# Refining an antibody against the PDZ domain of cytohesin-interacting protein

The target was the PDZ domain of human cytohesin-interacting protein, and the binder was an antibody Fv.

Target sequence: LVTVEKQDNETFGFEIQSYRPQNQNACSSEMFTLICKIQEDSPAHCAGLQAGDVLANINGVSTEGFTYKQVVDLIRSSGNLLTIETLNGT

Starting design: VH: EVQLVQSGAEVKKPGSSVKVSCKASGGTFDDSVISWVRQAPGQGLEWMGGILPILGITNYAQKFQGRVTITADESTSTAYMELSSLRSEDTAVYYCARQKGINSPIDIWGQGTLVTVSS VL: NFMLTQPHSVSESPGKTVTISCTRSSGSIGILYVYWYQQRPGSAPTTVIYRNSERPSGVPDRFSGSIDSSSNSASLTISGLKTEDEADYYCQSRGLEQLLLVFGGGTKLTVL

Predicted complex (target, then binder):
Amino acid sequence: LVTVEKQDNETFGFEIQSYRPQNQNACSSEMFTLICKIQEDSPAHCAGLQAGDVLANINGVSTEGFTYKQVVDLIRSSGNLLTIETLNGT
Amino acid sequence: EVQLVQSGAEVKKPGSSVKVSCKASGGTFDDSVISWVRQAPGQGLEWMGGILPILGITNYAQKFQGRVTITADESTSTAYMELSSLRSEDTAVYYCARQKGINSPIDIWGQGTLVTVSS
Amino acid sequence: NFMLTQPHSVSESPGKTVTISCTRSSGSIGILYVYWYQQRPGSAPTTVIYRNSERPSGVPDRFSGSIDSSSNSASLTISGLKTEDEADYYCQSRGLEQLLLVFGGGTKLTVL
Repeated sequence: LVTVEKQDNETFGFEIQSYRPQNQNACSSEMFTLICKIQEDSPAHCAGLQAGDVLANINGVSTEGFTYKQVVDLIRSSGNLLTIETLNGT
Repeated sequence: EVQLVQSGAEVKKPGSSVKVSCKASGGTFDDSVISWVRQAPGQGLEWMGGILPILGITNYAQKFQGRVTITADESTSTAYMELSSLRSEDTAVYYCARQKGINSPIDIWGQGTLVTVSS
Repeated sequence: NFMLTQPHSVSESPGKTVTISCTRSSGSIGILYVYWYQQRPGSAPTTVIYRNSERPSGVPDRFSGSIDSSSNSASLTISGLKTEDEADYYCQSRGLEQLLLVFGGGTKLTVL
């Protein structure tokens, strides 16, 4: 579990992309969200997020199956604090 | 600028249901969190559940799971809370409350709706 | 889930300082922010502290909030007590489940 806190007029400092793992059953094609870029010295960088991290949960909301826009909306609806669960250890 | 206006007081019999409305005026509705918080006479604040309309997600306090349903109508900027199988212990003032985001304070409270359940 | 425990009541004389505690039963307090609400009889609550220690516009600077990690508690401190400060005070924090809010049991402040 990673907590990222920012000020009102800054960004969290990460970018995301959606992907669909090819080894899933075709009829269950779940979308996942990963961090593709971390801005140096940003709140996300200072909190220990890394490019390649797969975001499983944001603020208690599972992101499995969310579109890119839905994840962006969720992040924008979070205010200045994110609690993030990544795959493999959070 | 932003206000939450709730429907009027209700008197209900045990076993019935009540549906309270909460209309938001001014500001954005869809990306806000609307929570429902009740307060029985002489008691504290008790969170019942909430909704984030832009994503259509809800959650309910375990105590009310199965009896409470929270919905939103984005076209009218109105949230609803329905509590079923009413008991005398459900007599309370029911508040809707708005957060600008999931981790934001409640910045706007509705005026409260008194629901009286009398046998 | 967790609980927030507040004293049932506190009292103090005008001009003095009172502190209302809010103890979190599990998980670190303050990470998911603590908010404080004031409720006068017959009225809806209003926010007096947000994000652990910040005051909204219009709240007097004699209201302050703090976190004590060693006791896993938050405190609302009101200095220079005035009779209009007599009210119920609630702490609140977010749970880890989506949208979950947890309120403390409330503290009745009496100004003697």

The site combined a helical stretch of the target (Q70 to S78), strand residues including E5, L81 and T83, and loop residues including D8, N59 to V61, and G79. Antibody residues are labeled heavy or light and numbered sequentially along each chain. All structures and binding outcomes were predicted from models of the interface, not measured.

## 1. Light R51S

Predicted affinity following light R51S turned out essentially unchanged. Serine gave up the CDR-L2 arginine's salt bridge to target D8, suggesting that this charge pair contributed little. The starting sequence remained the working design.

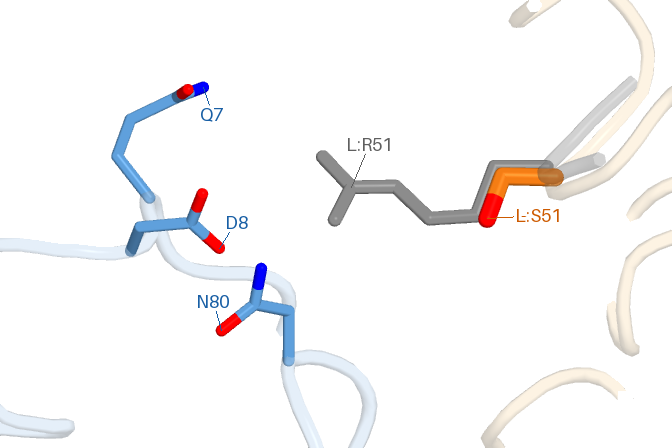
Light R51S, with the old side chain gray, the new one orange, and target Q7, D8 and N80 blue. Here and below, any dashes link polar atoms that lie close in one sampled model; the text goes by what most predictions agree on, which may be fewer bonds.

## 2. Heavy I54N and I57L, light Y33H

Modeled binding strength for the mutant with heavy I54N, heavy I57L and light Y33H seemed level with the working design. Heavy N54 loosened the contact with target D73, but heavy L57 still met target V61, and light H33 preserved the hydrogen bond to target E5. None was kept.

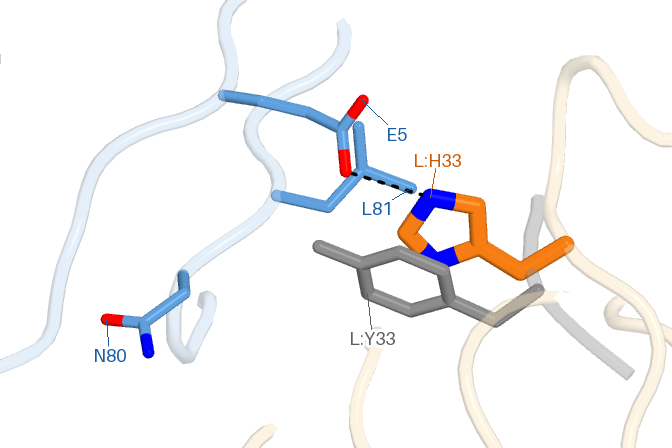
Light Y33H beside target E5, N80 and L81.

## 3. Light R94N

With light R94N, the predicted association seemed to hold. The CDR-L3 arginine had hydrogen-bonded to target T83 and the N59 backbone. The shorter asparagine reached neither, so those bonds appeared dispensable here. Arginine stayed.

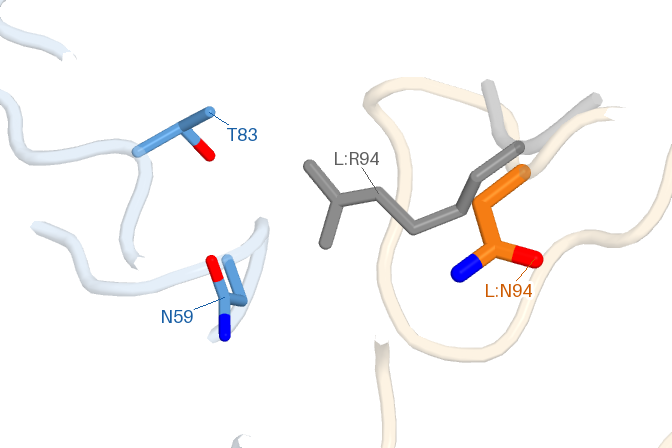
Light R94N beside target N59 and T83.

## 4. Heavy D31Y and G56D, light E54K

Computed affinity following heavy D31Y, heavy G56D and light E54K turned out far higher, and all three entered the working design. In CDR-H1, aspartate had only grazed target S77, whereas tyrosine lay against D73, R76 and S77 and hydrogen-bonded to R76. The other substituted positions made no lasting contact, although light R51 gained a salt bridge to target E5. Covering the helix with a ring plausibly helped, but no substitution was tested alone.

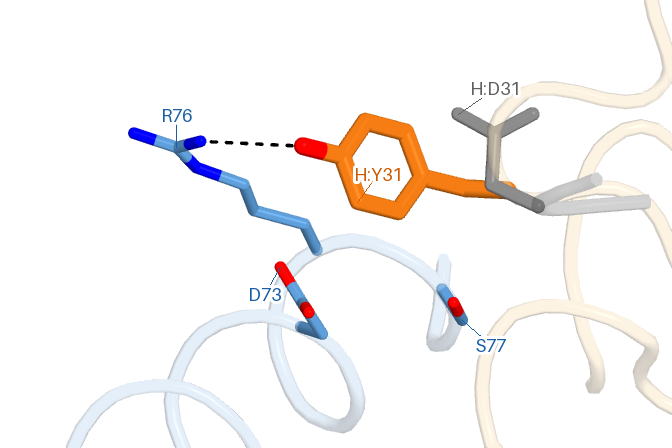
Heavy D31Y beside target D73, R76 and S77.

## 5. Heavy G101Q

Predicted binding strength for heavy G101Q seemed level with the working design. The CDR-H3 glycine had skimmed target S77, while glutamine contacted S77 and G79 and hydrogen-bonded to the R76 backbone. The cost of ordering a flexible side chain may have offset these gains. Glycine stayed.

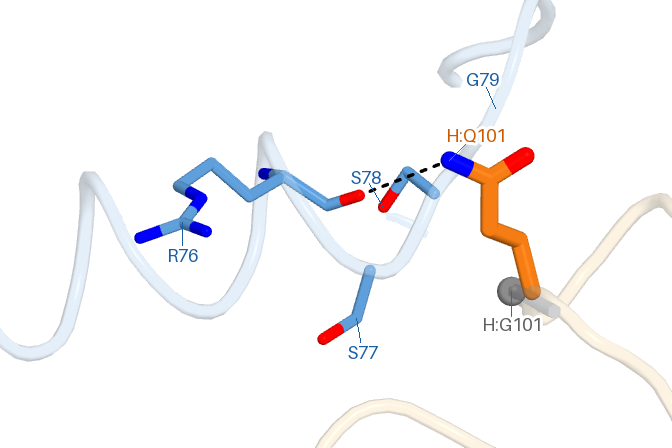
Heavy G101Q beside target R76 to G79.

## 6. Heavy N103I, light Y33K and Q98Y

With heavy N103I, light Y33K and light Q98Y, the modeled association deteriorated sharply, and the mutant was discarded. Previously, heavy N103 had hydrogen-bonded to the target backbone at S78 and L81, light Y33 had bonded to target E5, and light Q98 had touched target G60 and V61. Isoleucine cannot reproduce asparagine's side-chain bonds, but the complex could not be modeled reliably, leaving the cause open.

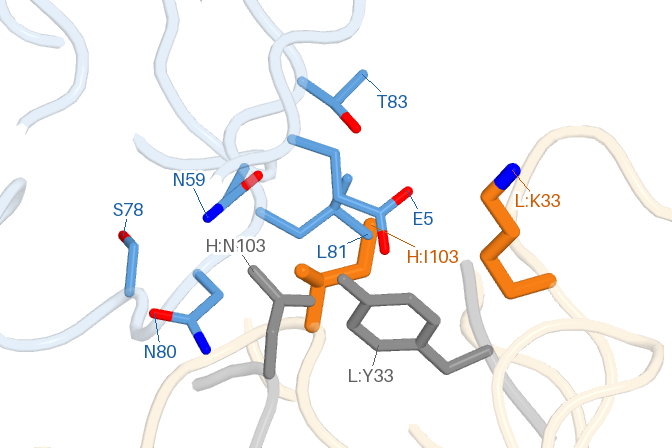
Heavy N103I and light Y33K among target E5, N59, S78 and L81.

## 7. Heavy L55F, light L32F and Q98V

Predicted affinity following heavy L55F, light L32F and light Q98V turned out far lower, so none was kept. Heavy L55 had rested against target Q70 and L74, with light L32 just reaching target L81 and T83. Bulkier rings may have crowded these spots, but the mutant's placement was too uncertain to tell.

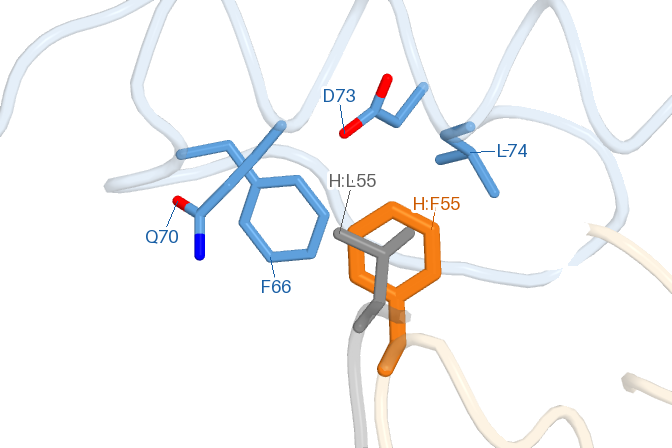
Heavy L55F beside target F66, Q70, D73 and L74.

## 8. Light Q98A

Computed binding strength for light Q98A seemed slightly higher, and this mutant became the working design. In CDR-L3, alanine kept the contact with target G60 but lost V61, while heavy L55 gained contact with target D73. A smaller residue may have let the antibody settle a little better.

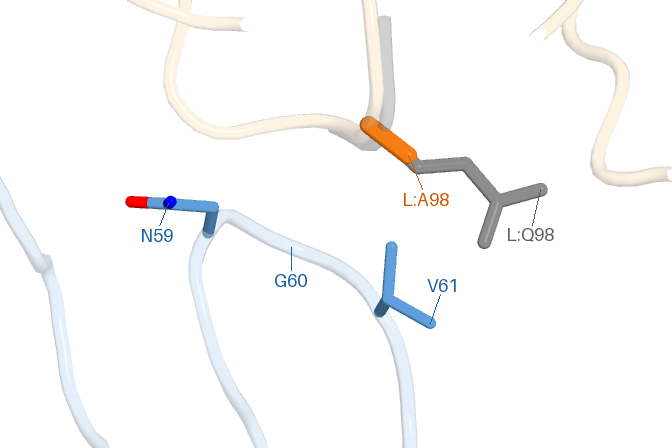
Light Q98A beside target N59, G60 and V61.

## 9. Heavy I54N

With heavy I54N alone, the predicted association seemed to deteriorate, so isoleucine stayed. It had pressed against target D73 from CDR-H2, whereas asparagine hardly reached that residue. Lost nonpolar packing probably mattered, although mutant 2 had tolerated this substitution in a different sequence context.

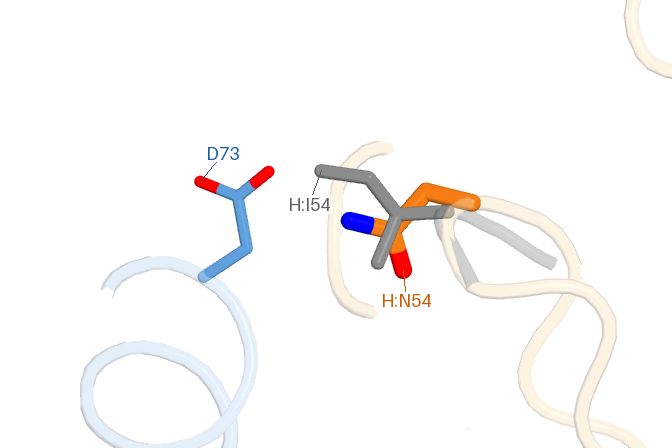
Heavy I54N beside target D73.

## 10. Light L32N

Modeled affinity following light L32N turned out far lower, and leucine was retained. Both residues only brushed target L81 and T83, so direct contacts did not explain the drop. Losses elsewhere, including the salt bridge from light R51 to target E5, suggested that this CDR-L1 leucine helped position other residues.

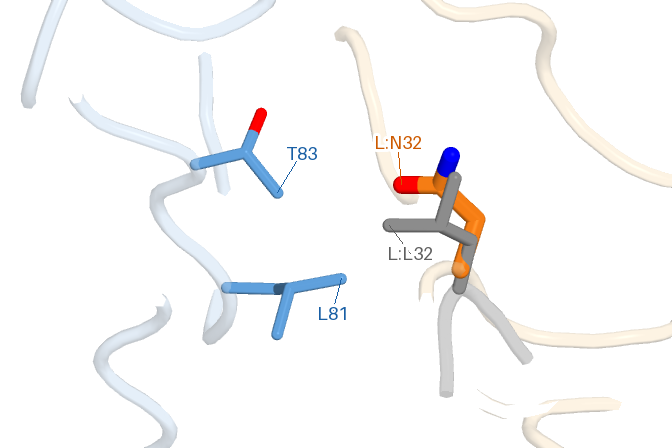
Light L32N beside target L81 and T83.

## 11. Heavy I57M

Predicted binding strength for heavy I57M seemed far lower than for the working design, which stood. Both side chains met target V61, but heavy Y31, L55 and N103 each lost contacts with the target helix. Since leucine had been tolerated in mutant 2, a compact, branched shape may have suited this position better.

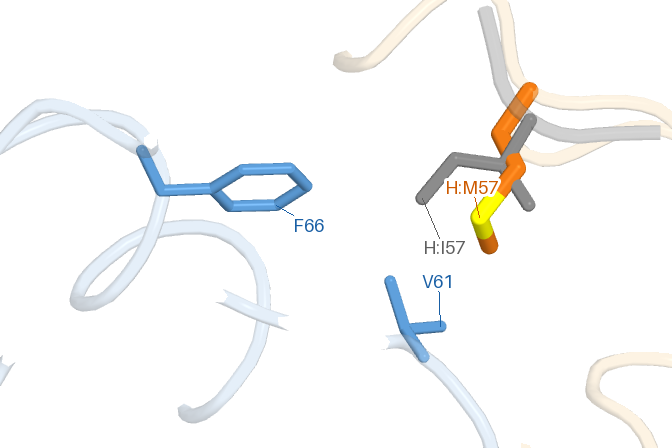
Heavy I57M beside target V61 and F66.

## 12. Heavy G101Y

With heavy G101Y, the computed association seemed to improve, and the substitution was carried forward. Where glycine had offered almost no surface, tyrosine covered target R76, S77 and G79, and heavy I102 also settled against target S77. Fuller coverage of the helix end probably helped, though glutamine had shown that added contact was not always enough.

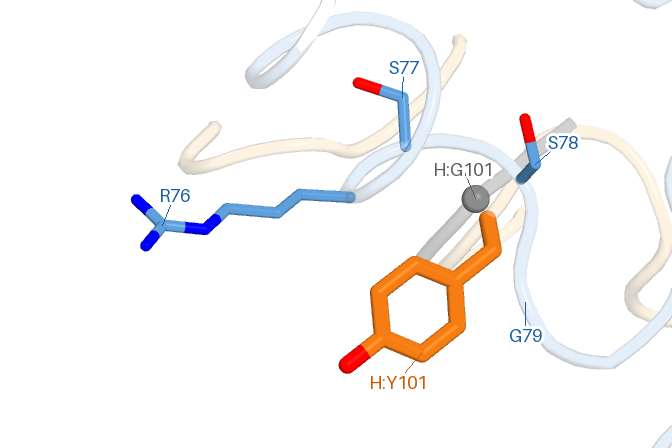
Heavy G101Y beside target R76 to G79.

## 13. Heavy L55F, light S53T and K54N

Predicted affinity following heavy L55F, light S53T and light K54N turned out far lower, and none was adopted. Phenylalanine added target F66 to leucine's contacts, but heavy L52, I54 and I102 lost packing against the helix. Neither light position engaged the target before or after, making the ring the likeliest cause, though an unproven one.

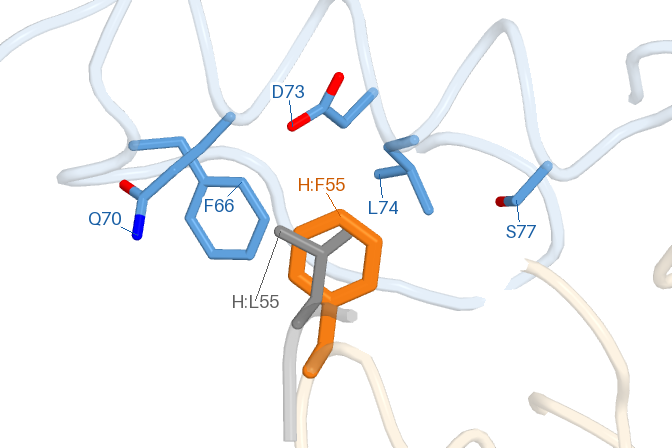
Heavy L55F beside target F66, Q70, D73, L74 and S77.

## 14. Heavy Y31W

Modeled binding strength for heavy Y31W seemed lower than for the working design, so tyrosine stayed. Both rings covered target D73, R76 and S77, leaving the decline unexplained locally. Farther away, light R94 lost packing against target N59, perhaps because the larger ring shifted the antibody.

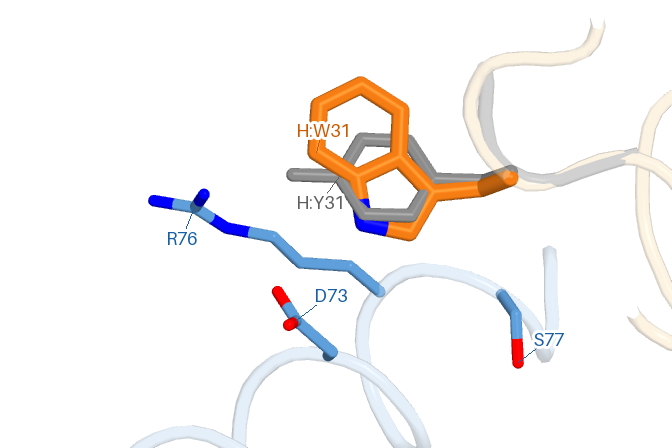
Heavy Y31W beside target D73, R76 and S77.

## 15. Heavy Y101G, light I29N and A98V

With heavy Y101G, light I29N and light A98V, the predicted association deteriorated greatly, and the mutant was set aside. No dependable structure emerged. Removing tyrosine from target R76, S77 and G79 reversed an earlier gain and probably contributed. Light A98 had touched target G60 and light I29 had made no persistent contact, but their effects could not be separated.

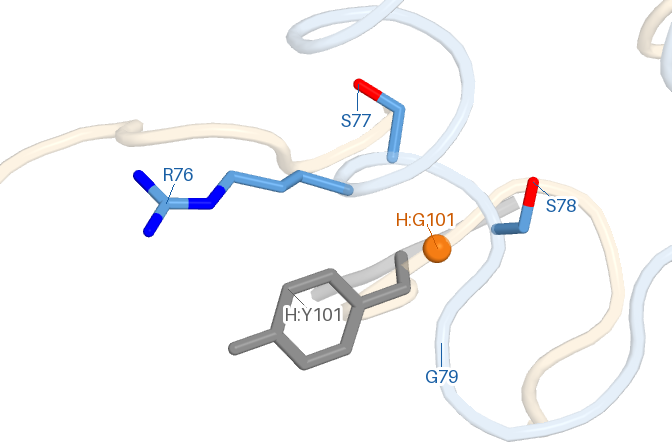
Heavy Y101G beside target R76 to G79.

## 16. Heavy Y101D

Computed affinity following heavy Y101D turned out about unchanged, and tyrosine was retained. Aspartate kept contact with target S77 and G79 and exchanged R76 for S78, suggesting that covering this turn did not require an aromatic ring.

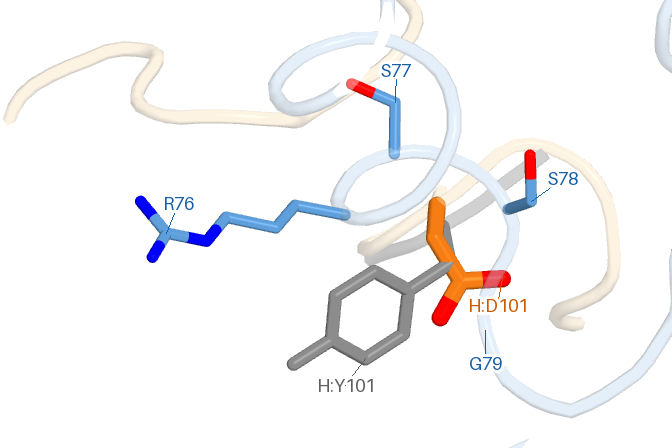
Heavy Y101D beside target R76 to G79.

## The final design and what the target favored

Mutant 12 was the best overall, with far stronger predicted binding than the start. It carried heavy D31Y, G56D and G101Y, plus light E54K and Q98A.

Final design: VH: EVQLVQSGAEVKKPGSSVKVSCKASGGTFDYSVISWVRQAPGQGLEWMGGILPILDITNYAQKFQGRVTITADESTSTAYMELSSLRSEDTAVYYCARQKYINSPIDIWGQGTLVTVSS VL: NFMLTQPHSVSESPGKTVTISCTRSSGSIGILYVYWYQQRPGSAPTTVIYRNSKRPSGVPDRFSGSIDSSSNSASLTISGLKTEDEADYYCQSRGLEALLLVFGGGTKLTVL

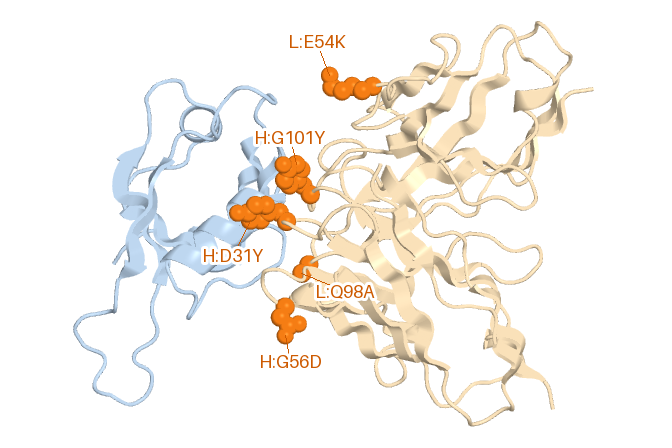
The final complex, with the target pale blue, the binder pale orange, and side chains changed from the start as orange spheres.

The predictions favored covering the target from D73 to G79, with tyrosine at heavy 31 and tyrosine or aspartate at heavy 101. Branched nonpolar residues at heavy 52, 54, 55 and 57 lined the helix and target V61. Heavy I102 and N103 supplied hydrogen bonds to the target backbone, and light Y33 bonded to target E5, though none was tested alone. The models also favored leucine at light 32 and, slightly, alanine at light 98, while light R51 and R94 were each replaceable in the starting design.

The predictions argued against tryptophan at heavy 31, methionine at heavy 57, and asparagine at heavy 54 or light 32. Phenylalanine at heavy 55 was suspect, but appeared only in combinations. Overall, they favored added contact that left the existing fit along the helix intact.